Biochemist: The target is an antitoxin Xre/MbcA/ParS-like toxin-binding domain-containing protein from Alphaproteobacteria, possibly just one domain of it, and the design is an 89-residue minibinder.

Target: MTLGRVLRDPPSPCGRQWASPPRSSQQWKRRSEVYELAFDLLGGARPAAHFLGAHDAAFPGTLLSVAMGSAHGQLMVSKLVRRLASQSI

Starting design: DKEARKLIKKLSKKVKKIFNKLKKEGKLNPDNFARELKKLRKKEEKKLSEPNQDVLRSLVIFLIMKMADEGIKDIDEALKEFEKEYLSQ

Folding the sequences together gives this model.
Amino acid sequence: MTLGRVLRDPPSPCGRQWASPPRSSQQWKRRSEVYELAFDLLGGARPAAHFLGAHDAAFPGTLLSVAMGSAHGQLMVSKLVRRLASQSI
Amino acid sequence: DKEARKLIKKLSKKVKKIFNKLKKEGKLNPDNFARELKKLRKKEEKKLSEPNQDVLRSLVIFLIMKMADEGIKDIDEALKEFEKEYLSQ
């Protein structure tokens, strides 16, 4: 039900419009870690992309941009994906 | 950066081989591509120092995301895009 909010397909052809391109090694790492977590927990590349490309009213921009931008953002998005995955079991 | 550029070019050749093989076999889809790239990552990362493992992981995840998000029609263009973004940090 949490993902019953409107999730839109990301408009970005390469993920750049989901978020600014990573600007540091840490941002590249956070992006890779959160995507891999979402991939593993949501069962594939497409569910991970749809989750991370979504906007939530509580966040400025996509979940990917929030997770990539800071360690706190990564923690928050990781908690969301774990919650979503547990609801799907 | 010069070392990272050489690594990206070497890995790009391996990725192109995977992409073209899957395409010729009619098996090019996000899940198959992700599976093959994860295999490549596991094989190659054991040979690499930690900074180079970060390059490899970033490349693999970038491509998995891009394929799931929009597909990849021109693998050379996708690889050039990664190189440009990664090296501009």
């Amino acid at each position: 039900m949490t993902l019953g909010r409107v999730l839109r397909d990301p408009p970005s052809p390469c993920g750049r419009q989901w978020a600014s391109p990573p600007r540091s090694s840490q941002q590249w790492k956070r992006r890779s870690e959160v995507y891999e977590l979402a991939f593993d927990l949501l069962g594939g590349a497409r569910p991970a992309a749809h989750f991370l490309g979504a906007h939530d009213a509580a966040f400025p921009g996509t979940l990917l941009s929030v997770a990539m931008g800071s360690a706190h953002g990564q923690l928050m998005v990781s908690k969301l994906v774990r919650r979503l995955a547990s609801q799907s079991i | 950066d010069k070392e990272a550029r050489k690594l990206i070019k070497k890995l790009s050749k391996k990725v192109k081989k995977i992409f073209n093989k899957l395409k010729k076999e009619g098996k090019l889809n996000p899940d198959n591509f992700a599976r093959e790239l994860k295999k490549l990552r596991k094989k190659e990362e054991k040979k690499l120092s930690e900074p180079n493992q970060d390059v490899l992981r970033s490349l693999v995840i970038f491509l998995i995301m891009k394929m799931a998000d929009e597909g990849i029609k021109d693998i050379d263009e996708a690889l050039k895009e990664f190189e440009k973004e990664y090296l501009s940090q």

How does the design sit?

Structural biologist: Binder helix 3 lies along the target helix carrying Trp28, Ser32, Tyr35 and Phe39, with helix 2 beside Phe39 and helix 4 against Trp28. Binder Arg41 and Arg57 form salt bridges with target Glu36. All the structures and binding effects we discuss are predicted, not measured. Each variant is compared with the baseline, the best design so far.

Biochemist: What does I61A/E70F do?

Structural biologist: It is computed to be strongly unfavorable. In helix 3, Ile61 rests against target Ser32 and Tyr35, while Glu70 meets Pro13 and hydrogen-bonds to the Cys14 backbone. Alanine offers less surface and phenylalanine cannot make that bond, but the variant has no reliable placement to distinguish these explanations.

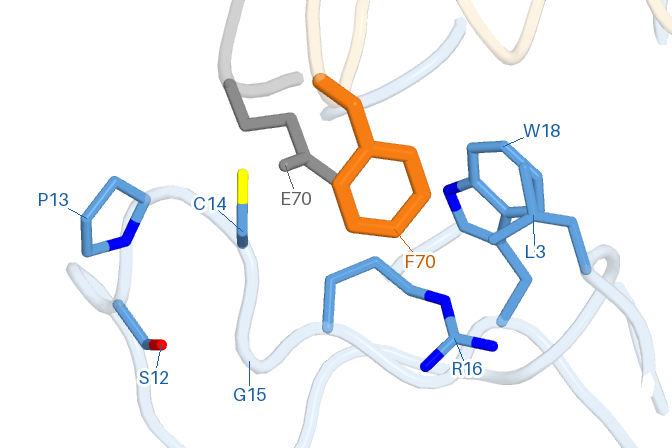
E70F near target Pro13 and Cys14, with the old side chain gray, the new one orange and target residues blue. Each close-up shows one of several predicted models, with close polar atoms joined by dashes; only those that persist from model to model count as bonds in the text.

Biochemist: And E85F?

Structural biologist: That is expected to hurt badly. Glu85, in helix 4, lies against target Pro21 and Trp28. An aromatic ring might seem suited to them, yet the binding mode becomes uncertain. Perhaps the site needs a flexible, polar side chain.

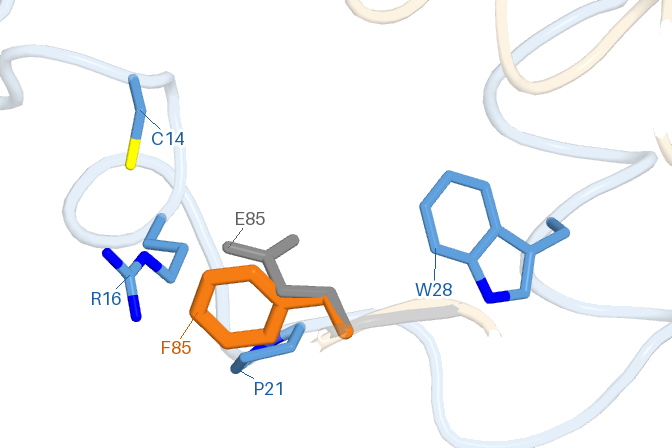
E85F, overlaid on the baseline pose, near target Pro21 and Trp28.

Biochemist: How about D54L?

Structural biologist: It is computed to be favorable and becomes the baseline. Asp54, in helix 3, has no persistent target contact, whereas leucine nestles against target Ser25 and Lys29. Lysine has a long hydrocarbon stem, which probably gives leucine a nonpolar surface to cover.

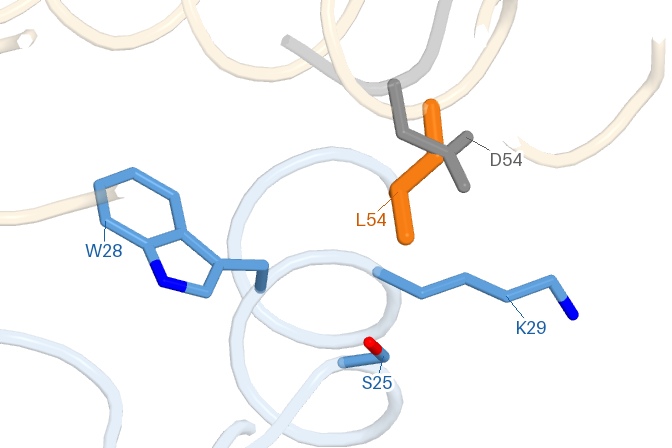
D54L beside target Ser25, Trp28 and Lys29.

Biochemist: What happens with L54N/R57H?

Structural biologist: The pair is expected to hurt considerably. Asparagine replaces the new leucine, and histidine replaces an arginine that now bridges to target Glu33 and Glu36. The complex cannot be modelled with confidence. Histidine is shorter and mostly neutral, so lost charge pairing is plausible, as is lost packing at 54.

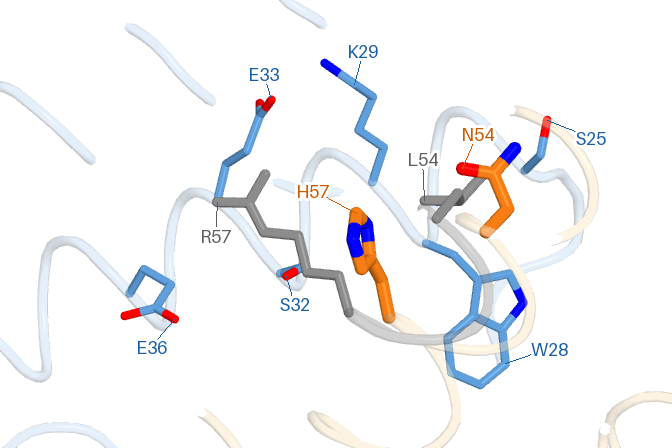
L54N/R57H with target Ser25, Lys29, Glu33 and Glu36.

Biochemist: And A34I/F62D/D69W/Y86F?

Structural biologist: This is computed to be very unfavorable. Asp62 gains a salt bridge to target Arg31, and Trp69 reaches target Pro10, Pro13, Trp18 and Ala49. Ile34 and Phe86 keep their predecessors' partners. However, binder Ile64 leaves target Phe39, Ala68 leaves Arg46, and Glu85 leaves Trp28. The new contacts apparently do not repay those losses.

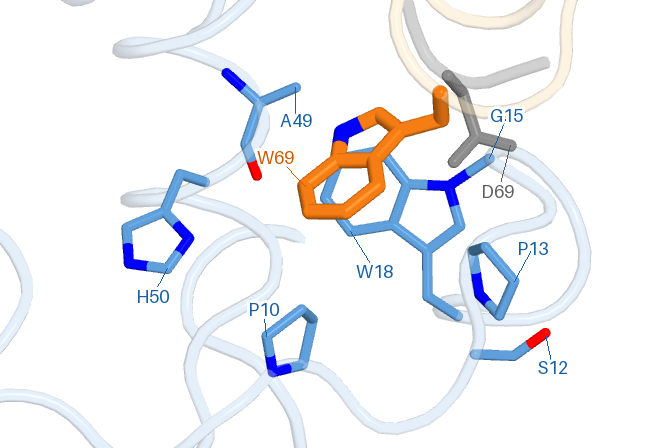
D69W among target Pro10, Pro13, Trp18 and Ala49.

Biochemist: What about A68K?

Structural biologist: Expect it to hurt severely. Ala68, in helix 3, fits against target Ala45 and Arg46, and with lysine no dependable arrangement emerges. A long, positive side chain may both crowd the site and repel the arginine.

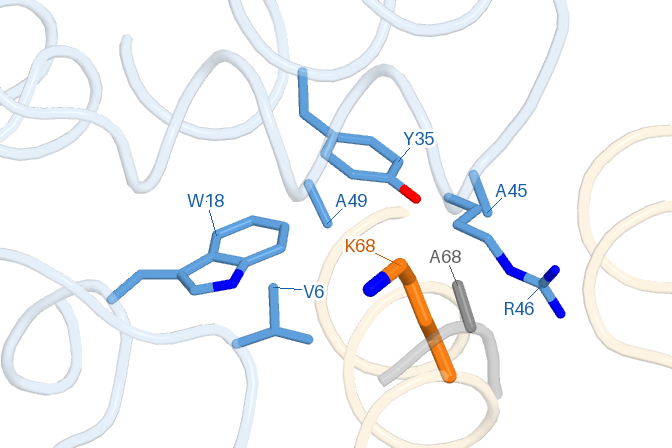
A68K near target Ala45 and Arg46.

Biochemist: How does L54A/D69L fare?

Structural biologist: It is computed to be highly unfavorable. Ala54 gives up target Ser25 and Lys29. Leu69 reaches target Trp18, Tyr35 and Ala49, where aspartate only grazes Gly15 in the baseline. The binder shifts, separating its Arg57 from target Glu33 and its Met65 from Arg31. Either mutation could be responsible.

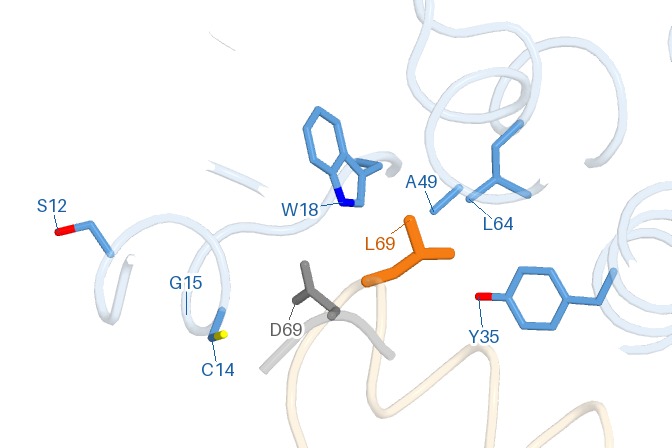
D69L with target Trp18, Tyr35 and Ala49.

Biochemist: And E83K?

Structural biologist: It is computed to be about neutral, so the baseline keeps glutamate. Neither residue at this helix 4 position holds a contact with the target, which probably explains why reversing the charge matters little.

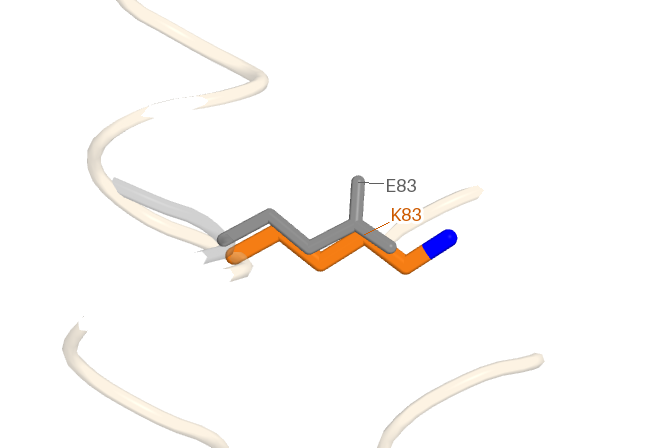
E83K, with no target residue close enough to be drawn.

Biochemist: What comes of K38E/R41L/M65I/A68F?

Structural biologist: It is expected to hurt greatly, and its placement is unresolved. In helix 2, it removes the positive partners of target Asp40 and Glu36. In helix 3, it changes the methionine lying against target Trp18, Arg31 and Tyr35, and puts a ring in alanine's spot. Repulsion and crowding are both possible.

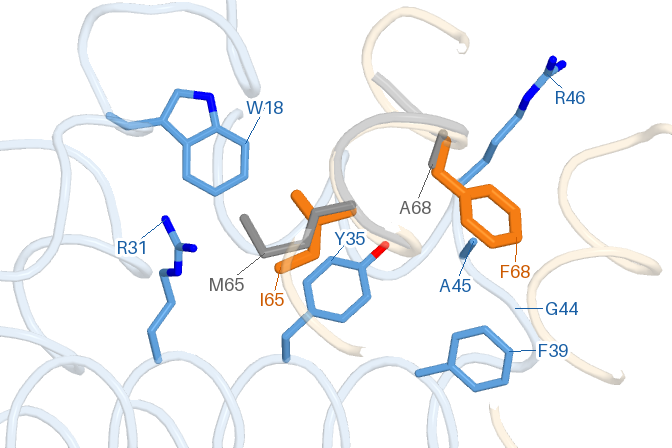
M65I/A68F, overlaid on the baseline pose, near target Trp18, Tyr35, Ala45 and Arg46.

Biochemist: And S58N/D69N/Y86R/Q89E?

Structural biologist: The combination is computed to be strongly unfavorable. Asn58 adds a hydrogen bond to target Ser32, Glu89 keeps the bond to the Ser25 backbone, and Asn69 and several neighbors gather around target Trp18. But Arg86 only skims target Trp28, which tyrosine covered, and binder Leu54, Ile64 and Ala68 lose Ser25, Phe39 and Arg46, respectively. That looks like a poor exchange.

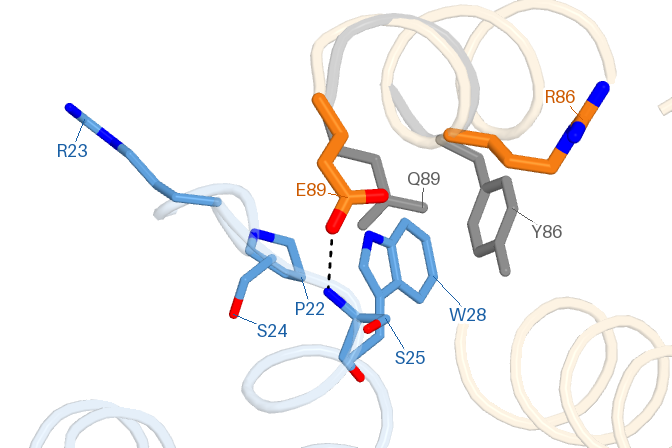
Y86R/Q89E beside target Ser24, Ser25 and Trp28.

Biochemist: What about S58A/I64E/D69I/Y86F?

Structural biologist: This should be expected to hurt badly, and no trustworthy complex emerges. Binder Ile64 normally sits against target Tyr35 and Phe39, an aromatic surface where glutamate would be costly to bury. That is only a suspicion, since position 69 also changes, as do 58 and 86 beside target Trp28.

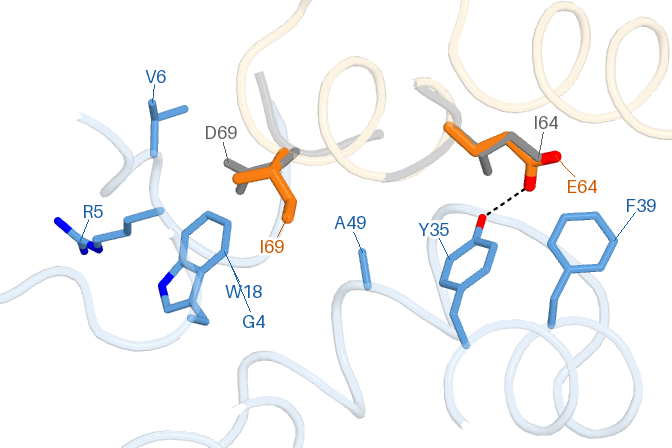
I64E/D69I near target Trp18, Tyr35 and Phe39.

Biochemist: And I61F/Y86F?

Structural biologist: It is computed to be very unfavorable, with an uncertain binding mode. A ring at 61 may not fit where isoleucine meets target Ser32 and Tyr35. Y86F removes only a hydroxyl near target Trp28, but its effect is not isolated.

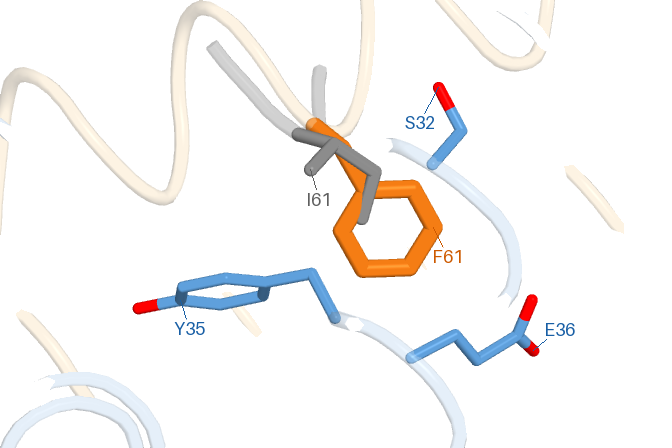
I61F beside target Ser32, Tyr35 and Glu36.

Biochemist: What does D69S/S88A do?

Structural biologist: The pair is expected to help, and both mutations enter the baseline. Ser69 brushes target Cys14, where aspartate grazed Gly15, while position 88 in helix 4 makes no lasting contact either way. The contacts do not explain the gain. Shedding a charge near the interface might contribute, as might alanine's preference for helices.

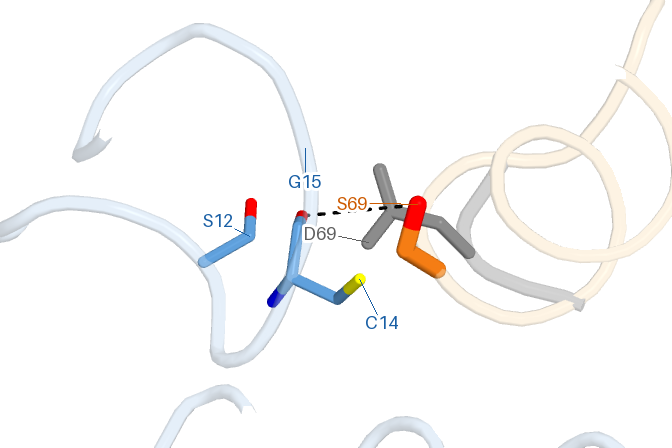
D69S near target Ser12, Cys14 and Gly15.

Biochemist: How about R57K/F62L/E85K/Q89E?

Structural biologist: That is computed to be highly unfavorable and cannot be placed reliably. Lysine at 57 keeps the charge but lacks arginine's broad hydrogen-bonding head for target Glu33 and Glu36. Position 62 loses its ring, 85 reverses charge beside target Pro21 and Trp28, and 89 gains one beside Ser25. No single cause stands out.

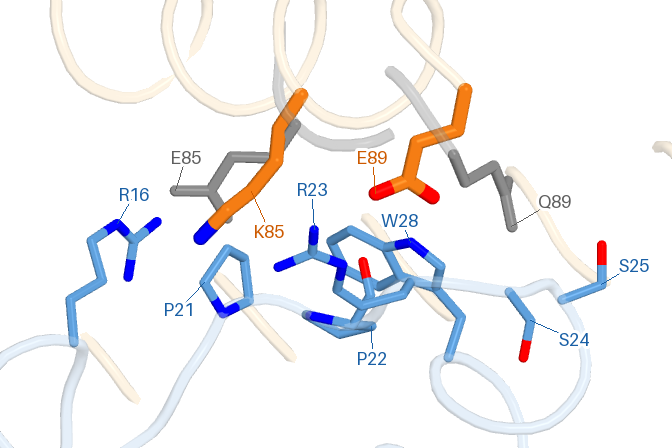
E85K/Q89E, overlaid on the baseline pose, near target Pro21, Ser24, Ser25 and Trp28.

Biochemist: And L54Y/I61F/S69I/Y86F?

Structural biologist: It is expected to hurt a great deal, leaving the binder's position unclear. Three helix 3 side chains grow, including Leu54 against target Ser25 and Lys29, and Ile61 against Ser32, Tyr35 and Glu36. Crowding is plausible, though the set also contains the I61F/Y86F pair that fared poorly before.

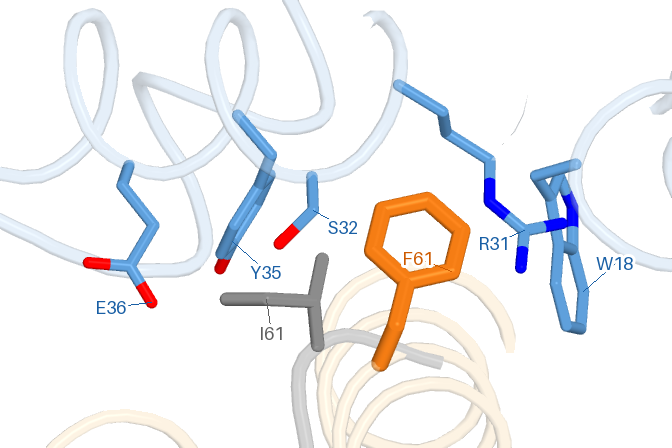
I61F with target Arg31, Ser32, Tyr35 and Glu36.

Biochemist: What happens with I61V/F62Y/M65F/S69I?

Structural biologist: It is computed to be unfavorable. Val61 keeps isoleucine's partners, Tyr62 just skims target Arg31, and Ile69 reaches Trp18 and Ala49. Phe65 keeps target Tyr35 but trades methionine's Cys14, Arg31 and Leu64 for Phe39, Ala45, Ala48 and Ala49. Helix 2 loses its links to target Asp40, Ala45 and Arg46, perhaps displaced by the redirected ring.

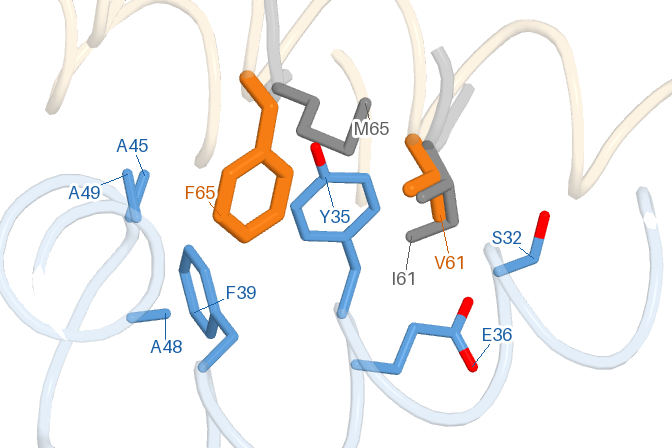
I61V/M65F among target Ser32, Tyr35, Phe39 and Ala45.

Biochemist: And R41Q/I61T/S69T/E85Q?

Structural biologist: These are expected to help, and all four join the baseline. Thr61 keeps isoleucine's partners and adds a hydrogen bond to target Ser32; threonine is likewise branched but carries a hydroxyl. Thr69 settles against target Trp18, and Gln85 retains Pro21 and Trp28. Gln41 gives up the salt bridge to target Glu36, against which binder Arg57 now also rests. Binder Lys38 loses its bridge to Asp40, and Asp31 its bond to the Ala45 backbone. The threonines may outweigh those losses, but the credit belongs to the set.

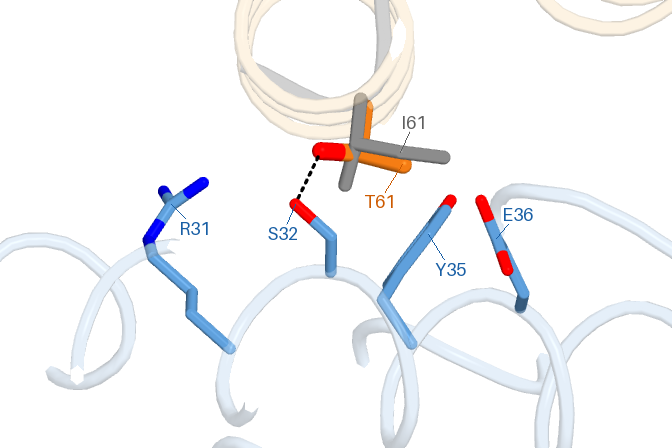
I61T beside target Ser32, Tyr35 and Glu36.

Biochemist: What about S58W/M65Q/K66Y/Q89E?

Structural biologist: It is computed to be strongly unfavorable, with no convincing placement. Tryptophan may crowd target Trp28, where Ser58 fits, and glutamine brings polarity to Met65's contacts with target Arg31, Tyr35 and Leu64. Lys66 has no stable contact to lose, while Gln89 bonds to the target's Ser25 backbone. Their effects cannot be separated.

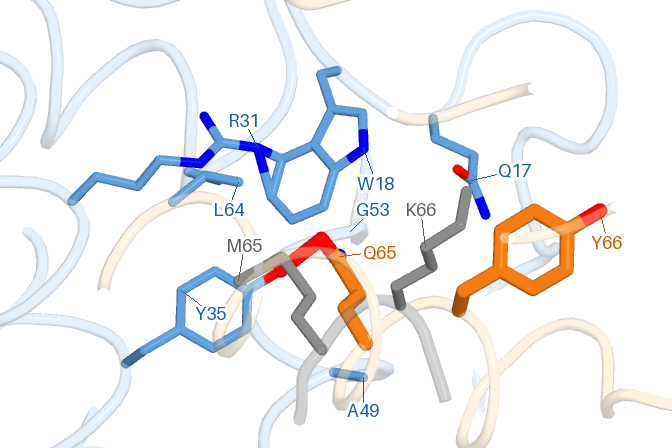
M65Q/K66Y near target Trp18, Arg31, Tyr35 and Leu64.

Biochemist: Which design is best overall?

Structural biologist: The one carrying R41Q/D54L/I61T/D69T/E85Q/S88A relative to the start. Its predicted binding is much better, and its interface is modelled confidently.

Final design: DKEARKLIKKLSKKVKKIFNKLKKEGKLNPDNFARELKKLQKKEEKKLSEPNQLVLRSLVTFLIMKMATEGIKDIDEALKEFEKQYLAQ

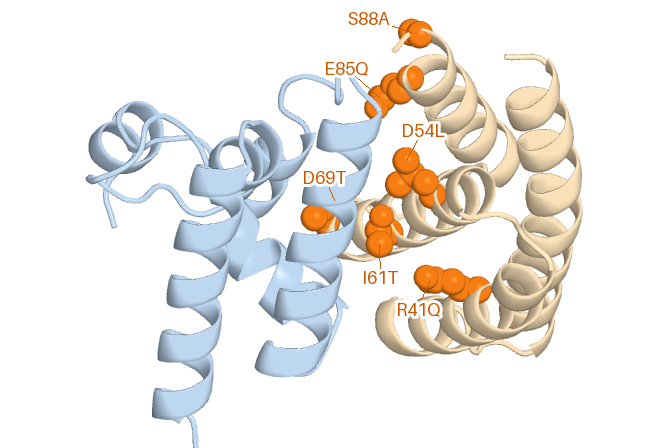
The final complex, with the target pale blue, the binder pale orange and side chains that differ from the start as orange spheres.

Biochemist: So what does this target want from a binder?

Structural biologist: The predictions favor a closely fitted helix 3. That means leucine at 54 against target Ser25 and Lys29, arginine at 57 for Glu33 and Glu36, and a compact, branched residue at 61, ideally threonine bonding to Ser32. Nonpolar Ile64 and Met65 cover target Tyr35, Ala68 fits beside Ala45 and Arg46, and a small hydroxyl-bearing residue suits 69, near Trp18.

Binder Ser58, Phe62, Phe82, Gln85 and Tyr86 surround target Trp28, and Gln89 bonds to the Ser25 backbone. Helix 2 rests on target Phe39 and Arg46, and its salt bridges appear dispensable in the final combination.

The clearest things to avoid, each seen alone, are lysine at 68 and phenylalanine at 85. More tentatively, since these come in combinations, the predictions disfavor rings at 61, large hydrophobic residues at 69, charge at 64, and new contacts gained at the expense of the packing around target Trp28, Phe39 and Arg46.